The target is the bacterial Activator of Hsp90 ATPase homologue 1/2-like C-terminal domain-containing protein.

Target sequence: MSRVIAAPPARLYQALLDPEAVTKWLPPEGMTARLRAFEPRPGGAYRLTLTYDEAHHDVVGKSSAHEDAVEGVFVELVPDQRVVQRFEFDSGDPSFAGRMTMTWTLTPVAAGTEVSIHCVDVPEGIRQEDHVAGMSSTLENLAAFVE

Starting minibinder: SEEMIAALSPLIAAAERLLAIIDRLMAEARAAGDEERYEKLSYRRSFLLRVRKKARAKKRAEENGDDDDDDAEEAKGFNPSKYMPYLLIMAAFL

Backbone model:
Amino acid sequence: MSRVIAAPPARLYQALLDPEAVTKWLPPEGMTARLRAFEPRPGGAYRLTLTYDEAHHDVVGKSSAHEDAVEGVFVELVPDQRVVQRFEFDSGDPSFAGRMTMTWTLTPVAAGTEVSIHCVDVPEGIRQEDHVAGMSSTLENLAAFVE
Amino acid sequence: SEEMIAALSPLIAAAERLLAIIDRLMAEARAAGDEERYEKLSYRRSFLLRVRKKARAKKRAEENGDDDDDDAEEAKGFNPSKYMPYLLIMAAFL
Repeated sequence: MSRVIAAPPARLYQALLDPEAVTKWLPPEGMTARLRAFEPRPGGAYRLTLTYDEAHHDVVGKSSAHEDAVEGVFVELVPDQRVVQRFEFDSGDPSFAGRMTMTWTLTPVAAGTEVSIHCVDVPEGIRQEDHVAGMSSTLENLAAFVE
Repeated sequence: SEEMIAALSPLIAAAERLLAIIDRLMAEARAAGDEERYEKLSYRRSFLLRVRKKARAKKRAEENGDDDDDDAEEAKGFNPSKYMPYLLIMAAFL
């Protein structure tokens, strides 16, 4: 999945690897992103929590009940060119569990940068058309942040 | 616009599929007496219902123009691309 984004590769690389940027462009409306670990180096930890803002629910409970956690590691970082991450999904439904590897590739082109996302080992319970729509939306959100 | 409608239809369909899965899992959690899992699923369900409501209102407003003030108000500021990546991630939490 790819999109040409009207920004230089360095700006896109920073948007992927600056924790302040990631927490701004990544979460949907009604959720807050916090990076519990963000170590952008090979083998470095990536831990993101997403919590539902109180204005969007009327249920009072423990903070762990409000919170979804994404765990992973940075696998490879090539400045302004490539980011490789691996995510661990610990779902109670095995069709949504596993380790997915996500590769971001940034290629300079005349109109800006061609940004490509390639995923390996996408959980089998995720429909391909939904995965494609999700990656396309992710690229739209990144474009809106940097353009 | 046709581009907006094309973004909304997959989001609504993904939300509906996740809601069906969550309803089944909530019934299983209730039967097992797993109140913590039931509660987590209820937060996810509430969020998906709100997303579906806004997405449906936005789609109706795009298809019919702004003839219905309630749909236009409900859909105000709704951006479907902000939600689709999270719905995919949410499945991993089930």

All structures and binding effects here come from computation, with nothing measured in the lab.

What do the binder mutations E36K and I89T do together? Predicted binding stays about the same. E36 in helix 2 only grazes target S64, as I89 in helix 4 does target V70, and neither replacement makes a lasting contact. The starting design remains the parent sequence, the best so far and the basis for the next step.

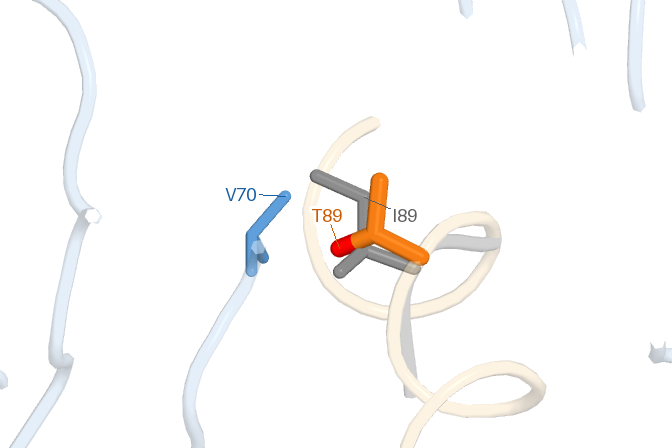
I89T beside target V70, with the old side chain in gray, the new one in orange and target residues in blue. Throughout, dashed lines are the polar contacts of just the one model drawn; the text counts only contacts that most of the models share.

How does R50V fare alongside S81E? The pair is predicted to diminish binding. In the parent sequence, R50 in helix 2 rests on target H56, while S81 in helix 4 lies against target S137 and E140 and hydrogen-bonds to N141. The variant cannot be placed reliably on the target, so its contacts are unknown, and either mutation could be responsible.

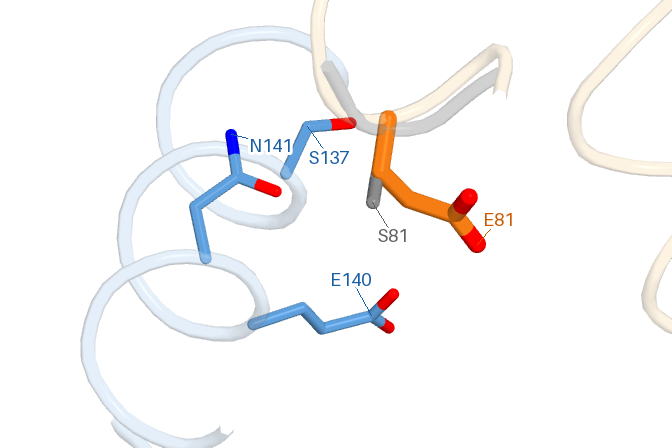
S81E with target S137, E140 and N141.

What about R17E with R44N? The predicted effect is negative, and the binder's placement is again uncertain. R17 in helix 1 forms a salt bridge with target D130, despite lying against the like-charged target R127, and R44 in helix 2 forms one with target D68. Giving up these charge pairs is a plausible cost, though this step cannot separate them.

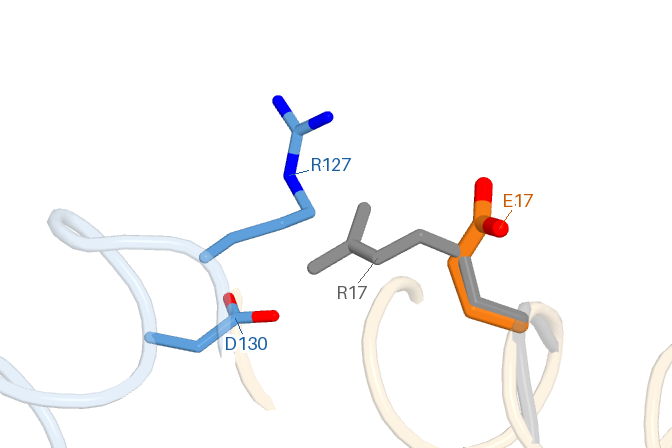
R17E, overlaid on the parent sequence's pose, with target R127 and D130.

What happens with I21R in helix 1? The modelled interaction gets much stronger, and this variant becomes the parent sequence. Both side chains touch target F96, but arginine may suit it better by offering a positive charge to the aromatic ring. Helix 4 also settles differently: Y86 gains packing against target D68, I89 meets target V70, and F93 trades target D68 for F89.

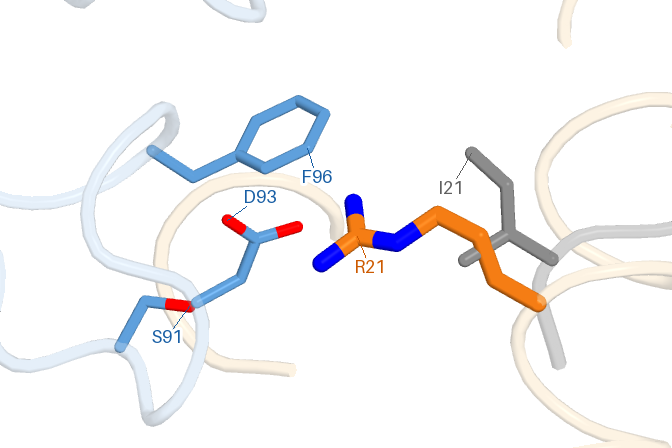
I21R with target S91, D93 and F96.

How does the interface respond to Y86V in helix 4? The variant is inferior by the score. Tyrosine fits against target P28, M31, L50 and D68 and hydrogen-bonds to Y52 and D68, whereas valine reaches only P28 and M31. The lost reach and hydroxyl group probably outweigh the new hydrogen bonds from binder R44 to the target backbone.

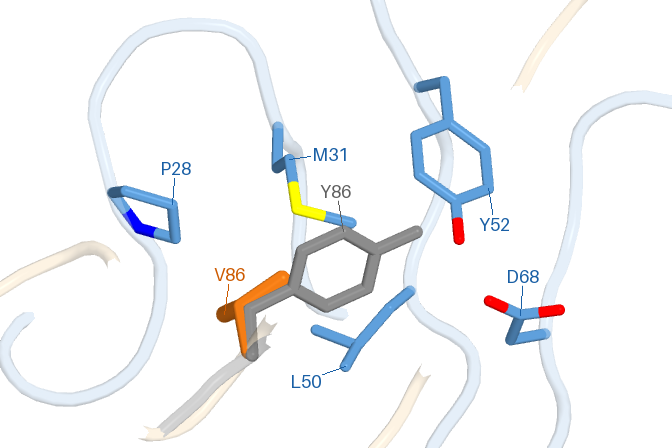
Y86V with target P28, M31, L50, Y52 and D68.

And the neighbouring mutation, P85S? It is predicted to diminish binding sharply. Proline sits against S137 and T138 on a target helix, while serine touches G134 instead. Nearby, binder S81 loses its side-chain hydrogen bond to target N141, and binder K82 loses its bond to the backbone of target W25. Proline's rigid ring may both fill this spot and hold the surrounding residues in position.

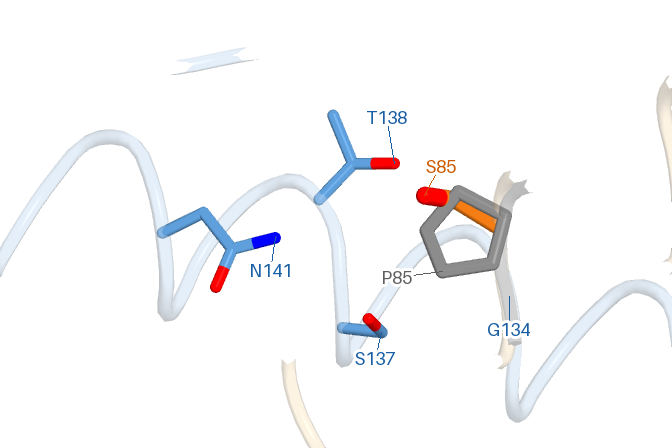
P85S with target G134, S137, T138 and N141.

Does S46A in helix 2 make a difference? The predicted effect is roughly neutral, so S46 stays. Serine only brushes target D58 and V59, and alanine has no stable partner, suggesting that the hydroxyl contributes little.

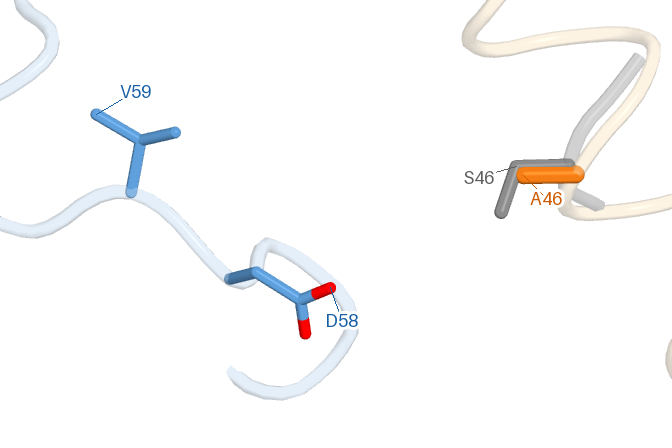
S46A with target D58 and V59.

What does R21N do? The modelled interaction gets weaker. Arginine lies against target F96, but the shorter, neutral asparagine keeps no consistent hold on the target, and binder Y86 loses its packing against target D68. Taken with the isoleucine result, this suggests that the position rewards length combined with positive charge.

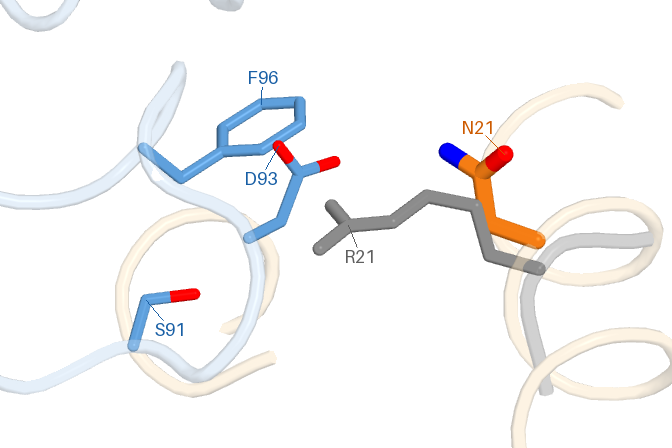
R21N with target S91, D93 and F96.

Where does F93L in helix 4 lead? It is predicted to boost binding and joins the parent sequence. Phenylalanine contacts A69, V70 and F89 on the target's strands, while leucine rests against target D68. A smaller hydrophobic side chain may fit more comfortably, but the contacts alone do not explain the gain.

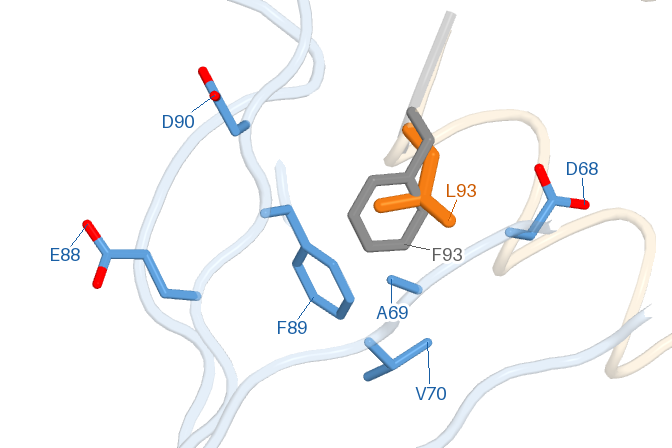
F93L with target D68, A69, V70 and F89.

What comes of I89M? The variant is about level by the score and is not kept. Isoleucine now only skims L50 and V70 on the target's strands, and the longer methionine packs against both. Closer hydrophobic contact does not automatically improve a prediction.

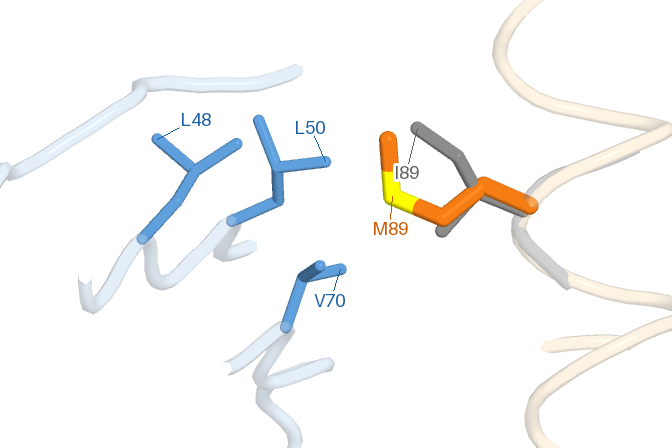
I89M with target L48, L50 and V70.

How does K54R in helix 2 compare? The modelled interaction is about as strong as before, and the parent sequence stands. Lysine has no regular partner, whereas arginine forms a salt bridge with E29 in a target loop. The cost of drawing these charges away from water may offset their attraction.

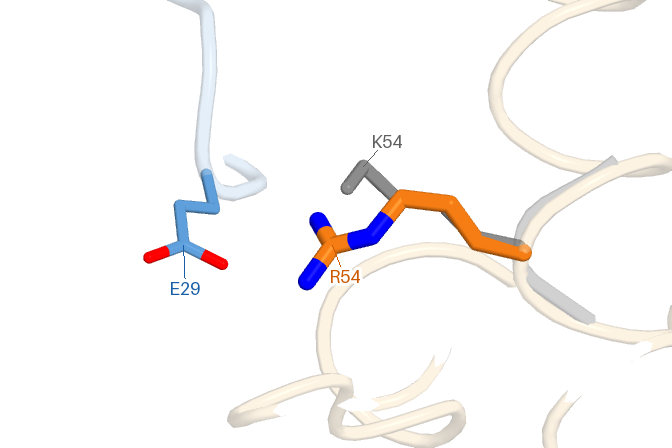
K54R with target E29.

What if K54R comes with S81H? The predicted effect is positive, and both mutations enter the parent sequence. R54 now only grazes target E29. Histidine retains serine's packing against target S137 and E140 and the backbone hydrogen bond to N141, but its side chain bonds to S137 in place of N141. Binder P10 also meets target A133. Since K54R alone changes little, S81H is the likelier source of the gain, although it is not tested without R54.

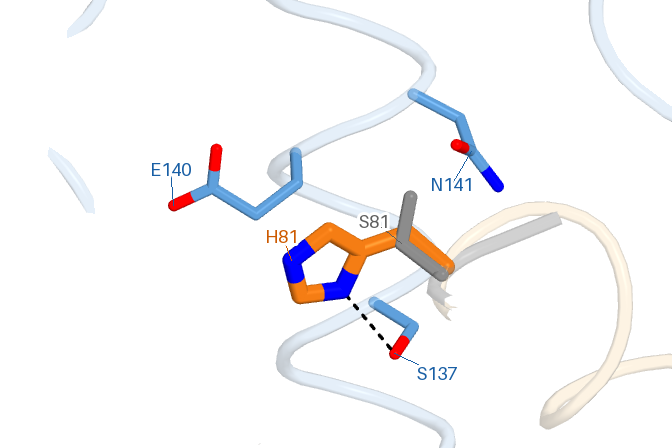
S81H with target S137, E140 and N141.

Does K40R in helix 2 shift the balance? Predicted binding hardly moves, and K40 is retained. Both side chains lean on target A65, but arginine lacks lysine's hydrogen bond to the backbone of target E67, so that bond appears dispensable.

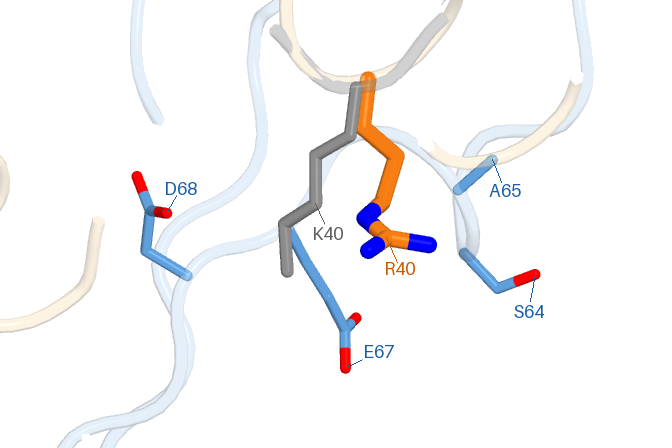
K40R with target S64, A65, E67 and D68.

What is the effect of H81Y? By the score it is a near tie, so histidine stays. Tyrosine preserves the packing against target S137 and E140 and the backbone bond to N141. The hydrogen bond to S137 disappears, as does binder Y83's packing against target E29. Histidine's apparent advantage over serine may therefore owe more to its ring than to its hydrogen bond.

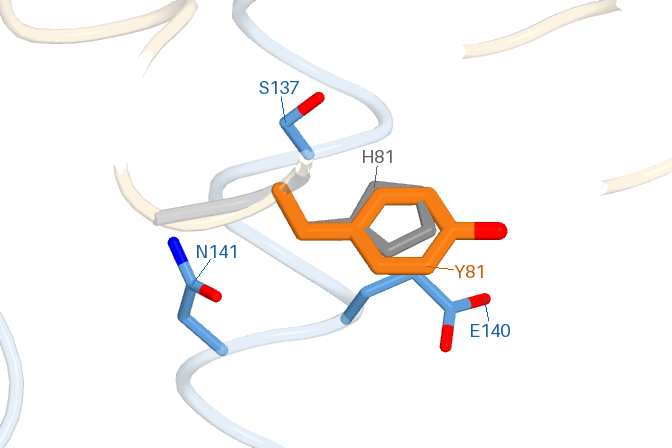
H81Y with target S137, E140 and N141.

How do K40E and A92V work out together? The predicted effect is close to neutral, and neither is carried forward. Glutamate loses the bond to target E67 and scarcely reaches A65. In helix 4, valine keeps alanine's contact with target F89 and adds I126, which binder L88 now touches too, while binder Y83 stops packing against target E29. The mutations may each matter little, or they may cancel.

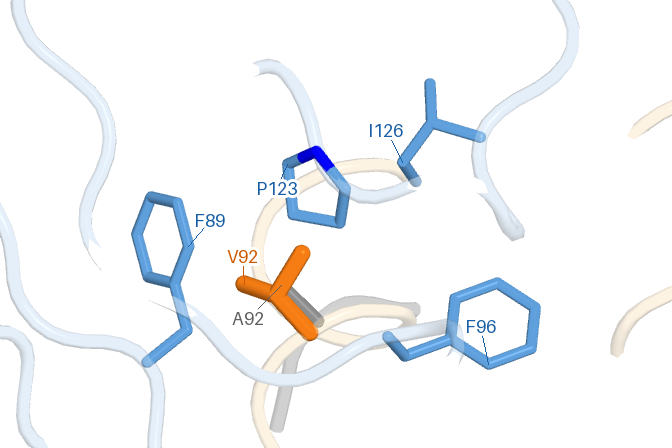
A92V with target F89, F96, P123 and I126.

What does A14S bring to helix 1? Modelled binding is essentially unchanged, and the parent sequence keeps A14. Both residues make only glancing contact with target D130, so the added hydroxyl finds no firm partner. Binder Y83 again loses its packing against target E29 at no evident cost.

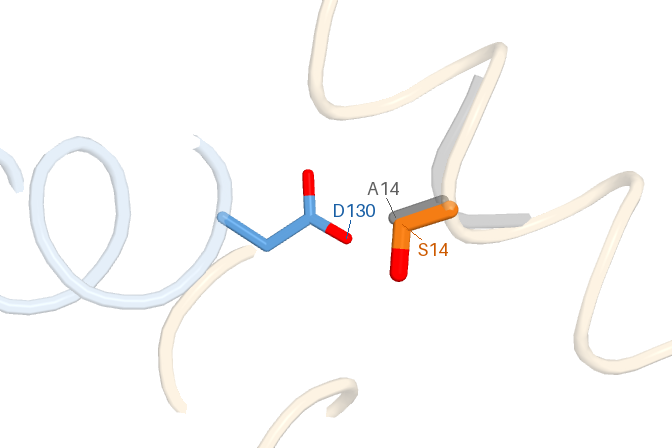
A14S with target D130.

How does M84W in helix 4 play out? This step is inferior by the score. Methionine lies along a target helix at D130, A133 and G134, and tryptophan extends that footprint to S137. Binder L88 gains target G134, but binder P85 loses target S137, P10 loses target A133, and Y83 no longer packs against target E29. The bulky ring may be crowding its neighbours out of place.

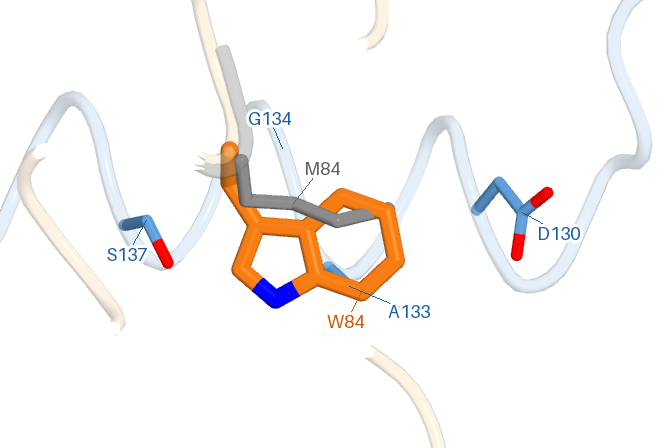
M84W with target D130, A133, G134 and S137.

The best design overall carries I21R, K54R, S81H and F93L. It is far superior to the start by the score, and its interface is predicted with confidence.

Final sequence: SEEMIAALSPLIAAAERLLARIDRLMAEARAAGDEERYEKLSYRRSFLLRVRKRARAKKRAEENGDDDDDDAEEAKGFNPHKYMPYLLIMAALL

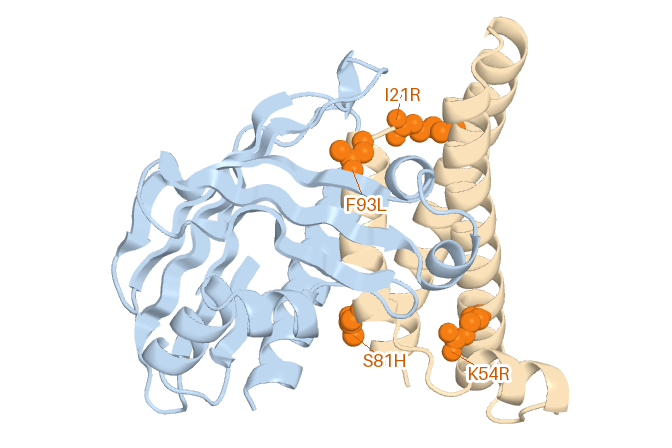
The final complex, with the target in pale blue, the binder in pale orange and the side chains that differ from the start as orange spheres.

So what does this target want from a binder? The predictions favor an interface built around helix 4, with proline at 85 against target S137 and T138, and tyrosine at 86 combining hydrophobic packing with hydrogen bonds to target Y52 and D68. They also favor a ring such as histidine or tyrosine at 81, flexible methionine at 84, and leucine over phenylalanine at 93. On helix 1, they strongly prefer arginine at 21 beside target F96. Binder R17 and R44 look worth keeping opposite target D130 and D68, though they are tested only as a pair.

Binder positions 14, 36, 40, 46, 54, 89 and 92 appear tolerant of the substitutions tried. The predictions argue against serine at 85 above all, and against short side chains at 21 or 86, tryptophan's bulk at 84, and the combination of R50V with S81E.